The target is the HTH-type transcriptional regulator SarZ, from the Bacteroidota/Chlorobiota group.

Target sequence: MNNIFQLTTENSSGLLLLQVTNLWQREIKKILQPFDLTHPQFMILASIYWFSLKKEEITQVLLSNFTQIDPMTTSQIVRNLEKKTFIIRKEHQTDTRAKIVKMTDKGEDCIKKAIFEVEEFDKRFFAKLNGKQSDFNQILQQLLI

Starting minibinder: SRFDDFFQSMLRRALGAAEFERIRREYAGHSEDEIQTALIRRLNAQVENRASSSPFSFFALFQ

The structures and binding effects described here, however plausible, are computed predictions rather than measurements.

## Mutant 1: Leu11→Glu + Phe56→Tyr

The starting design is the first template, meaning the best binder so far. Its Leu11 rests against target Trp50 and Phe66, while its Phe56 has no consistent contact. How would you rate these substitutions?

Harmful, most likely. The mutant cannot be placed reliably on the target. A charge beside aromatic rings is a plausible cause, though the pairing leaves blame uncertain.

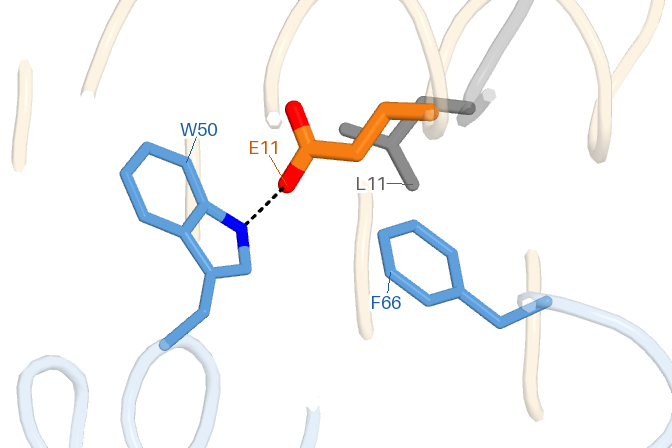
Leu11→Glu beside target Trp50 and Phe66, with the old side chain gray, the new one orange and target residues blue. These views use one predicted model apiece and draw its polar contacts as dashes; a bond that most other predictions lack is treated as absent in the text.

## Mutant 2: Leu11→Lys + Arg13→Ile

Binder Leu11 again gives up its place against target Trp50 and Phe66, and binder Arg13 only grazes target Gln68. What would you expect this pair to do to binding?

Probably weaken it greatly. No dependable binding mode emerges. Position 11 may tolerate neither charge, although both tests include a second substitution.

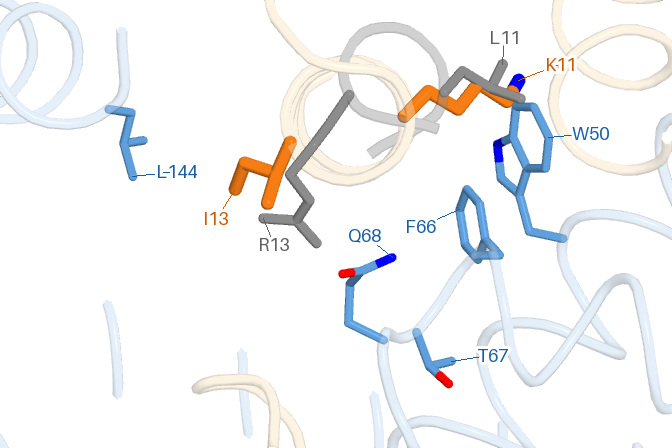
Leu11→Lys + Arg13→Ile, with target Trp50, Phe66, Thr67 and Gln68.

## Mutant 3: Met10→Ser + Arg41→Tyr

Binder Met10 lies against target Phe66 and Thr67, and binder Arg41 forms a salt bridge with target Glu56. What is the expected outcome?

Probably diminished binding, with an uncertain placement. Serine offers little nonpolar surface and tyrosine has no positive charge, so either could be responsible.

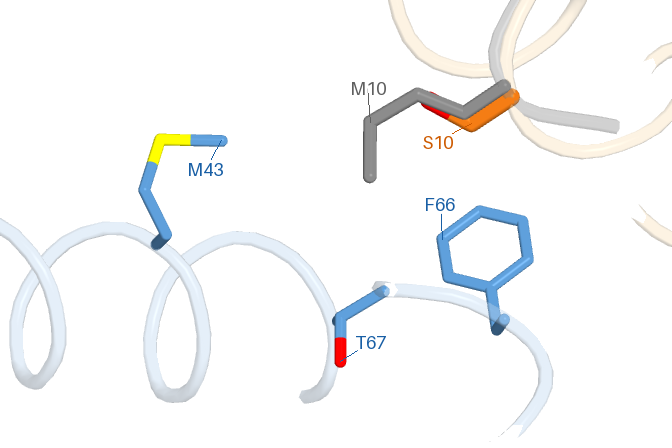
Met10→Ser near target Met43, Phe66 and Thr67.

## Mutant 4: Leu43→Ala

Leu43, in the binder's third helix, touches target Leu62 and Phe66. How would you characterise this substitution's impact on the bound state?

Its predicted stability is about the same, so the template stays. Alanine reaches only Leu62, and the binder shifts. Binder Ala14 meets Phe66 and binder Val47 meets Leu62, perhaps compensating, while the salt bridge and hydrogen bond to target Lys54 disappear.

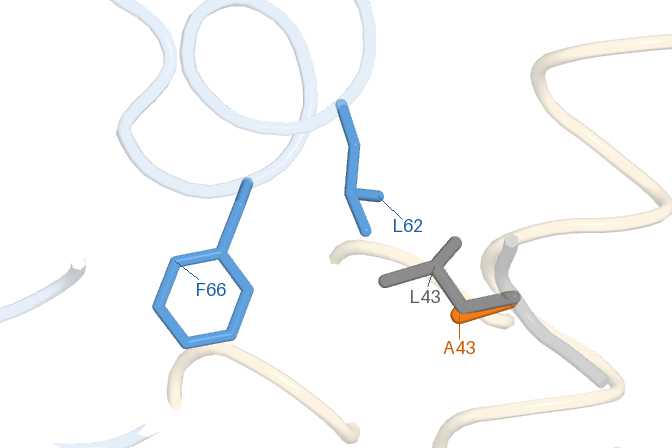
Leu43→Ala with target Leu62 and Phe66.

## Mutant 5: Phe56→Leu

Phe56, in the binder's fourth helix, makes no lasting contact with the target. Does leucine reduce affinity?

No, predicted affinity seems steady. Leucine also stays clear of the target, which probably explains the indifference.

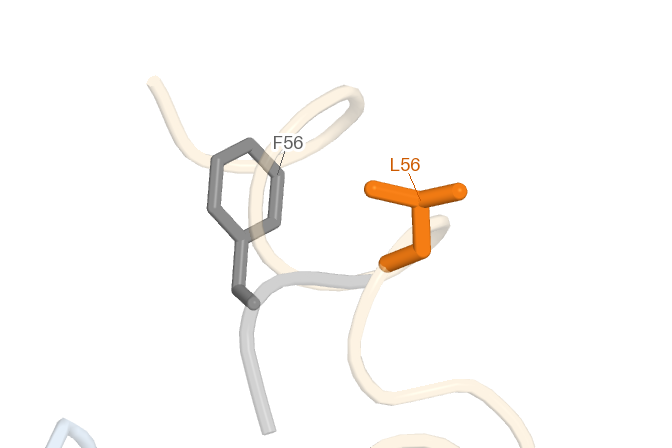
Phe56→Leu, with the old binder laid onto the new pose and no target residue near enough to draw.

## Mutant 6: Val47→Leu

Val47, in the binder's third helix, sits against target Val61 and Asn65. How does leucine rate as a modification?

Neutral, most likely. It additionally reaches target Leu62, and binder Ala51 gains a backbone hydrogen bond to target Arg97. Binder Leu43 loses target Phe66, however, so gains and losses may cancel.

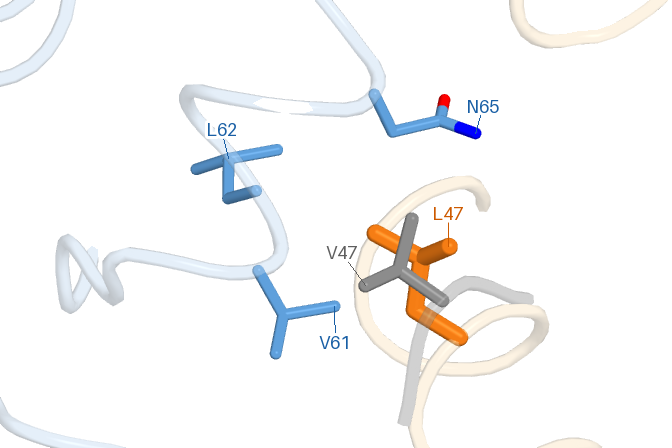
Val47→Leu with target Val61, Leu62 and Asn65.

## Mutant 7: Met10→Ala

Met10 extends from the binder's first helix to target Phe66 and Thr67. What would you expect alanine to do to binding strength, if anything?

Probably weaken it. The complex has no trustworthy arrangement. Alanine favors helices, so lost side-chain packing is the likelier cause, and the same loss could explain the earlier serine mutant.

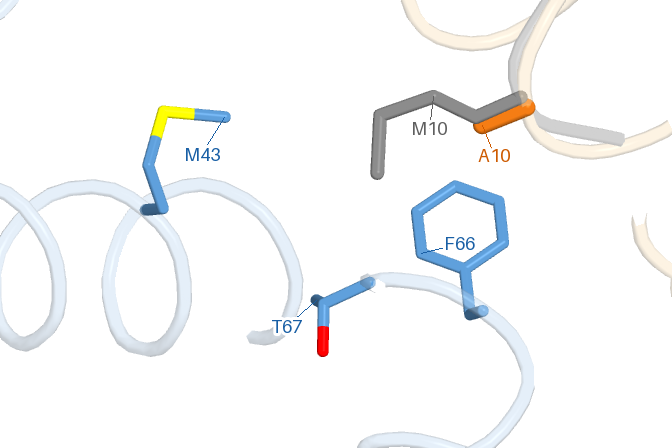
Met10→Ala near target Met43, Phe66 and Thr67.

## Mutant 8: Phe7→Tyr

Phe7, in the binder's first helix, nestles among target Ala46, Ser47, Trp50 and Phe66. What binding outcome is expected?

Probably diminished binding. The mutant's position on the target becomes doubtful. This largely nonpolar pocket may lack room or a hydrogen-bonding partner for the added hydroxyl.

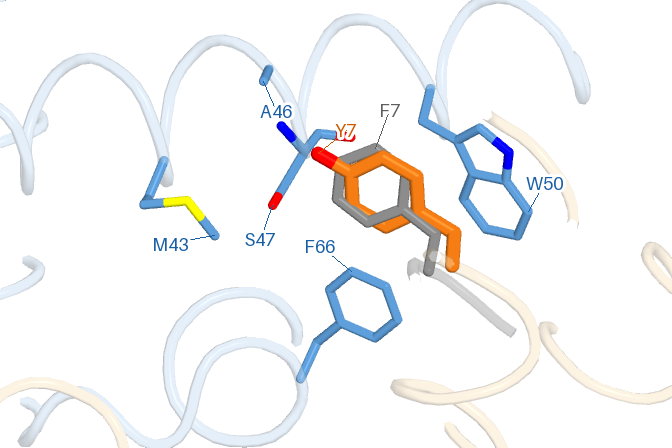
Phe7→Tyr with target Met43, Ala46, Ser47, Trp50 and Phe66.

## Mutant 9: Phe3→Met

Phe3, early in the binder's first helix, contacts target Phe42 and Ile115. How does methionine affect the bound state?

The bound state is predicted to be about as stable. Methionine keeps Ile115 and exchanges Phe42 for target Glu119, including a backbone hydrogen bond. An aromatic ring seems optional here.

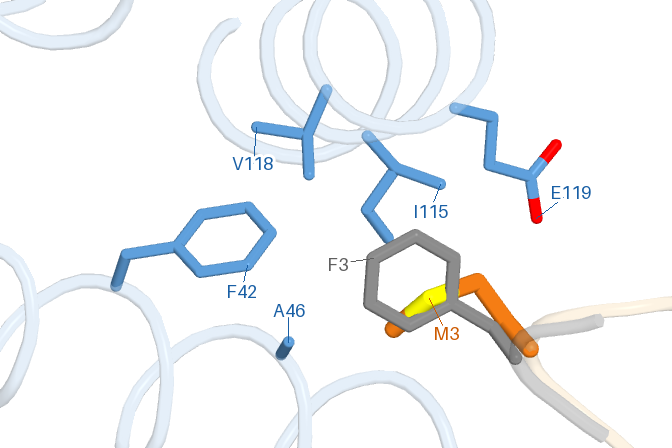
Phe3→Met with target Phe42, Ile115 and Glu119.

## Mutant 10: Phe7→Met

Binder Phe7 occupies the pocket lined by target Ala46, Ser47, Trp50 and Phe66. Does methionine reduce affinity?

No, predicted affinity rises greatly, and this mutant becomes the template. Methionine touches the same residues, so the contacts alone do not explain the gain. A slender, flexible chain may fit where a rigid ring is cramped, which would also suit the tyrosine result.

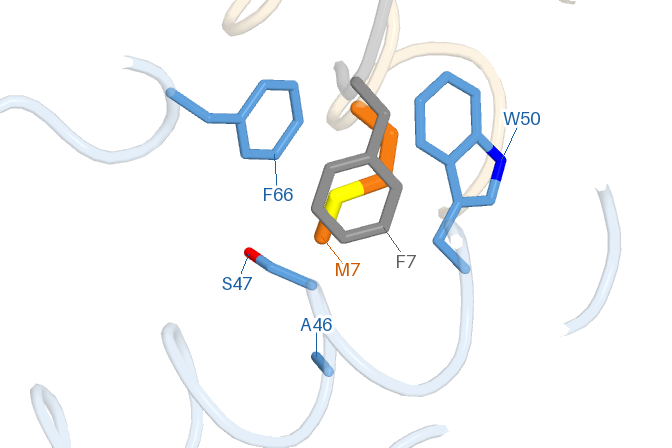
Phe7→Met with target Ala46, Ser47, Trp50 and Phe66.

## Mutant 11: Arg41→Gln

Arg41, in the binder's third helix, lies along target Glu56 and pairs with its charge. How would you rate glutamine here?

Neutral, most likely. A hydrogen bond to Glu56 replaces the salt bridge, and binder Glu48 no longer sits near the like-charged target Glu57. Together these may offset the lost attraction.

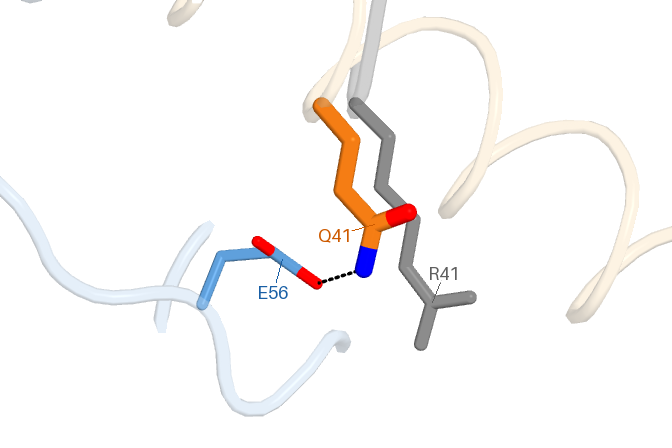
Arg41→Gln with target Glu56.

## Mutant 12: Asn44→Lys

Asn44, also in the binder's third helix, touches target Leu62. What would you expect lysine to do to binding?

Probably strengthen it, making this the new template. Lysine keeps Leu62, forms a salt bridge with target Glu56 and hydrogen bonds to the backbone of target Glu57. Its length and charge appear well matched to this acidic loop. The repulsive approach of binder Glu48 to Glu57 also disappears, though binder Gln36 loses its packing against target Lys54.

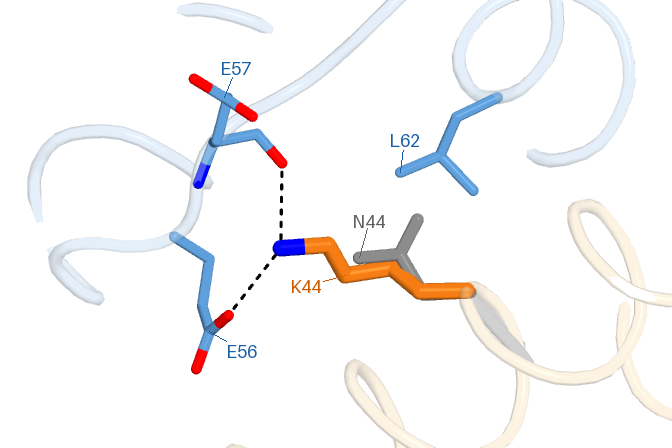
Asn44→Lys with target Glu56, Glu57 and Leu62.

## Mutant 13: Met7→Ile

The template's Met7 reaches target Ala46, Ser47, Trp50 and Phe66. What is the expected outcome with isoleucine?

Probably diminished binding. Isoleucine retains the aromatic partners but misses Ala46 and Ser47, and hydrogen bonds from binder Asp4 to target Trp50 and binder Gln36 to target Lys54 are lost. A shorter chain, branched near the backbone, seems unable to fill the pocket.

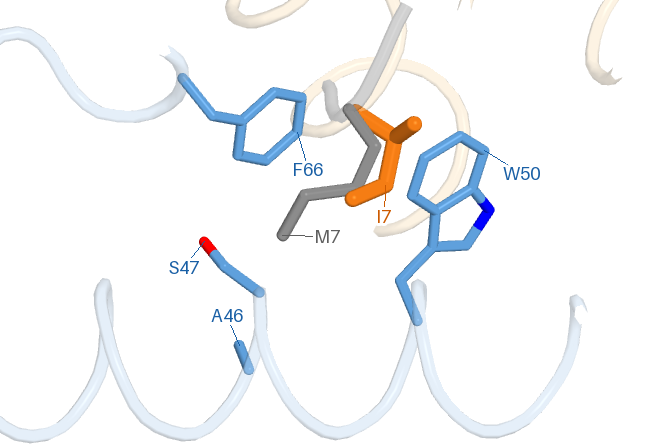
Met7→Ile with target Ala46, Ser47, Trp50 and Phe66.

## Mutant 14: Ile40→Met

Ile40, in the binder's third helix, is surrounded by target Trp50, Phe51, Lys54 and Glu56. How would you describe methionine's impact on the bound state?

The modelled stability is essentially unaltered. Methionine keeps the same partners, while binder Gln8 settles against Trp50 and binder Gln36 against Lys54. This site seems to accept either nonpolar shape.

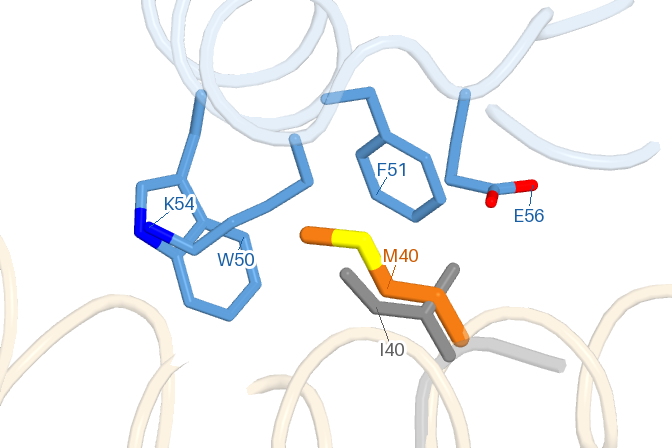
Ile40→Met with target Trp50, Phe51, Lys54 and Glu56.

## Mutant 15: Arg2→Pro

In the current template, Arg2 touches target Glu119 and Lys123 and forms a salt bridge with target Asp122. Does proline reduce affinity?

No, affinity is predicted to hold roughly steady. Proline keeps only Glu119, so the salt bridge apparently contributes little. Proline is also generally tolerated at the start of a helix, as here.

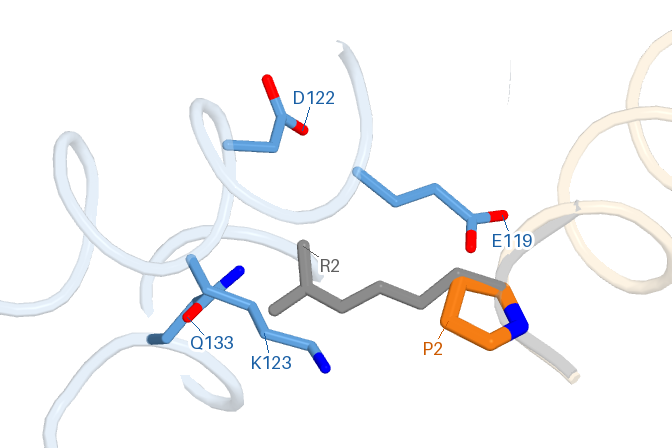
Arg2→Pro with target Glu119, Asp122 and Lys123.

## Mutant 16: Gln8→Glu + Thr37→Val

Binder Gln8, in the first helix, brushes target Trp50, and binder Thr37, in the third, brushes target Glu56. How would you rate the pair?

Beneficial, most likely, and the template takes both. Glu8 has no persistent target contact, and Val37 only skims target Lys54 and Glu56. Binder Gln36 gains packing against Trp50 and Lys54, while binder Arg13 leaves target Gln68. The benefit may be indirect, and neither substitution can be credited alone.

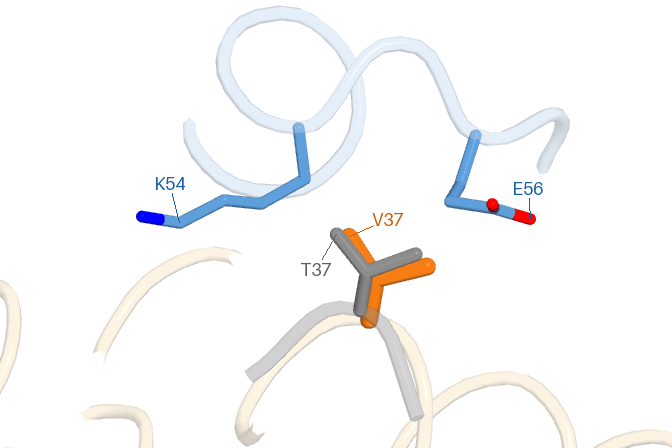
Thr37→Val with target Lys54 and Glu56.

## Mutant 17: Glu8→Trp

The template's Glu8 does not consistently touch the target. What would you expect tryptophan to do to binding?

Probably weaken it. Tryptophan finds no steady partner either. Binder Asp4 loses its hydrogen bond to target Trp50 and its salt bridge with target Lys54, and binder Met7 loses target Ser47. The bulky ring may disturb how the first helix sits.

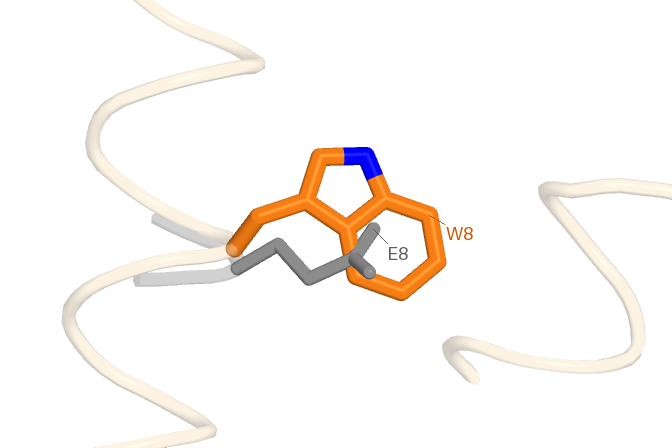
Glu8→Trp, with no target residue near enough to draw.

## What the target wants

The best design is mutant 16, carrying Phe7→Met + Gln8→Glu + Thr37→Val + Asn44→Lys. It is predicted to bind far better than the starting design, with a confidently modelled interface.

Final sequence: SRFDDFMESMLRRALGAAEFERIRREYAGHSEDEIQVALIRRLKAQVENRASSSPFSFFALFQ

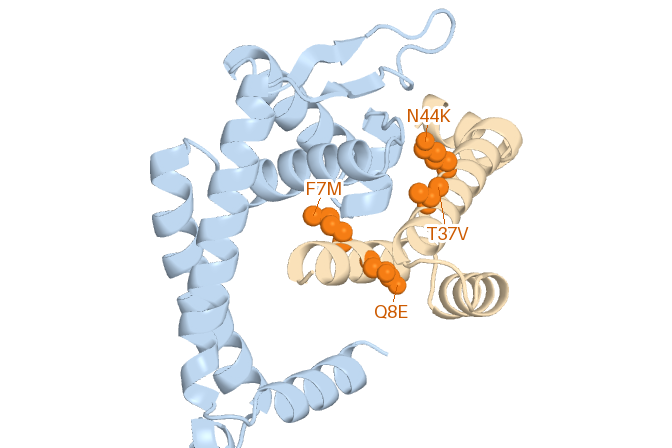
The final complex, with the target pale blue, the binder pale orange and side chains that differ from the start as orange spheres.

The predictions favor nonpolar side chains from the binder's first and third helices around target Trp50 and Phe66. Binder position 7 does best with flexible, unbranched methionine. Position 10 favors a long nonpolar chain, and position 11 probably should stay nonpolar too. Binder positions 3, 40, 43 and 47 add packing but accept the nonpolar alternatives tried.

Around this core, the predictions favor lysine at binder position 44, facing the target's Glu56 and Glu57 loop. Binder Asp4, Asp33 and Gln36 supply polar partners for target Trp50 and Lys54, whereas the salt bridges from binder Arg2 and Arg41 appear replaceable. Binder Glu8 and Val37 are supported only as a pair.

The predictions argue against rings or isoleucine at binder position 7, small residues at 10, tryptophan at 8 and, less certainly, charge at 11.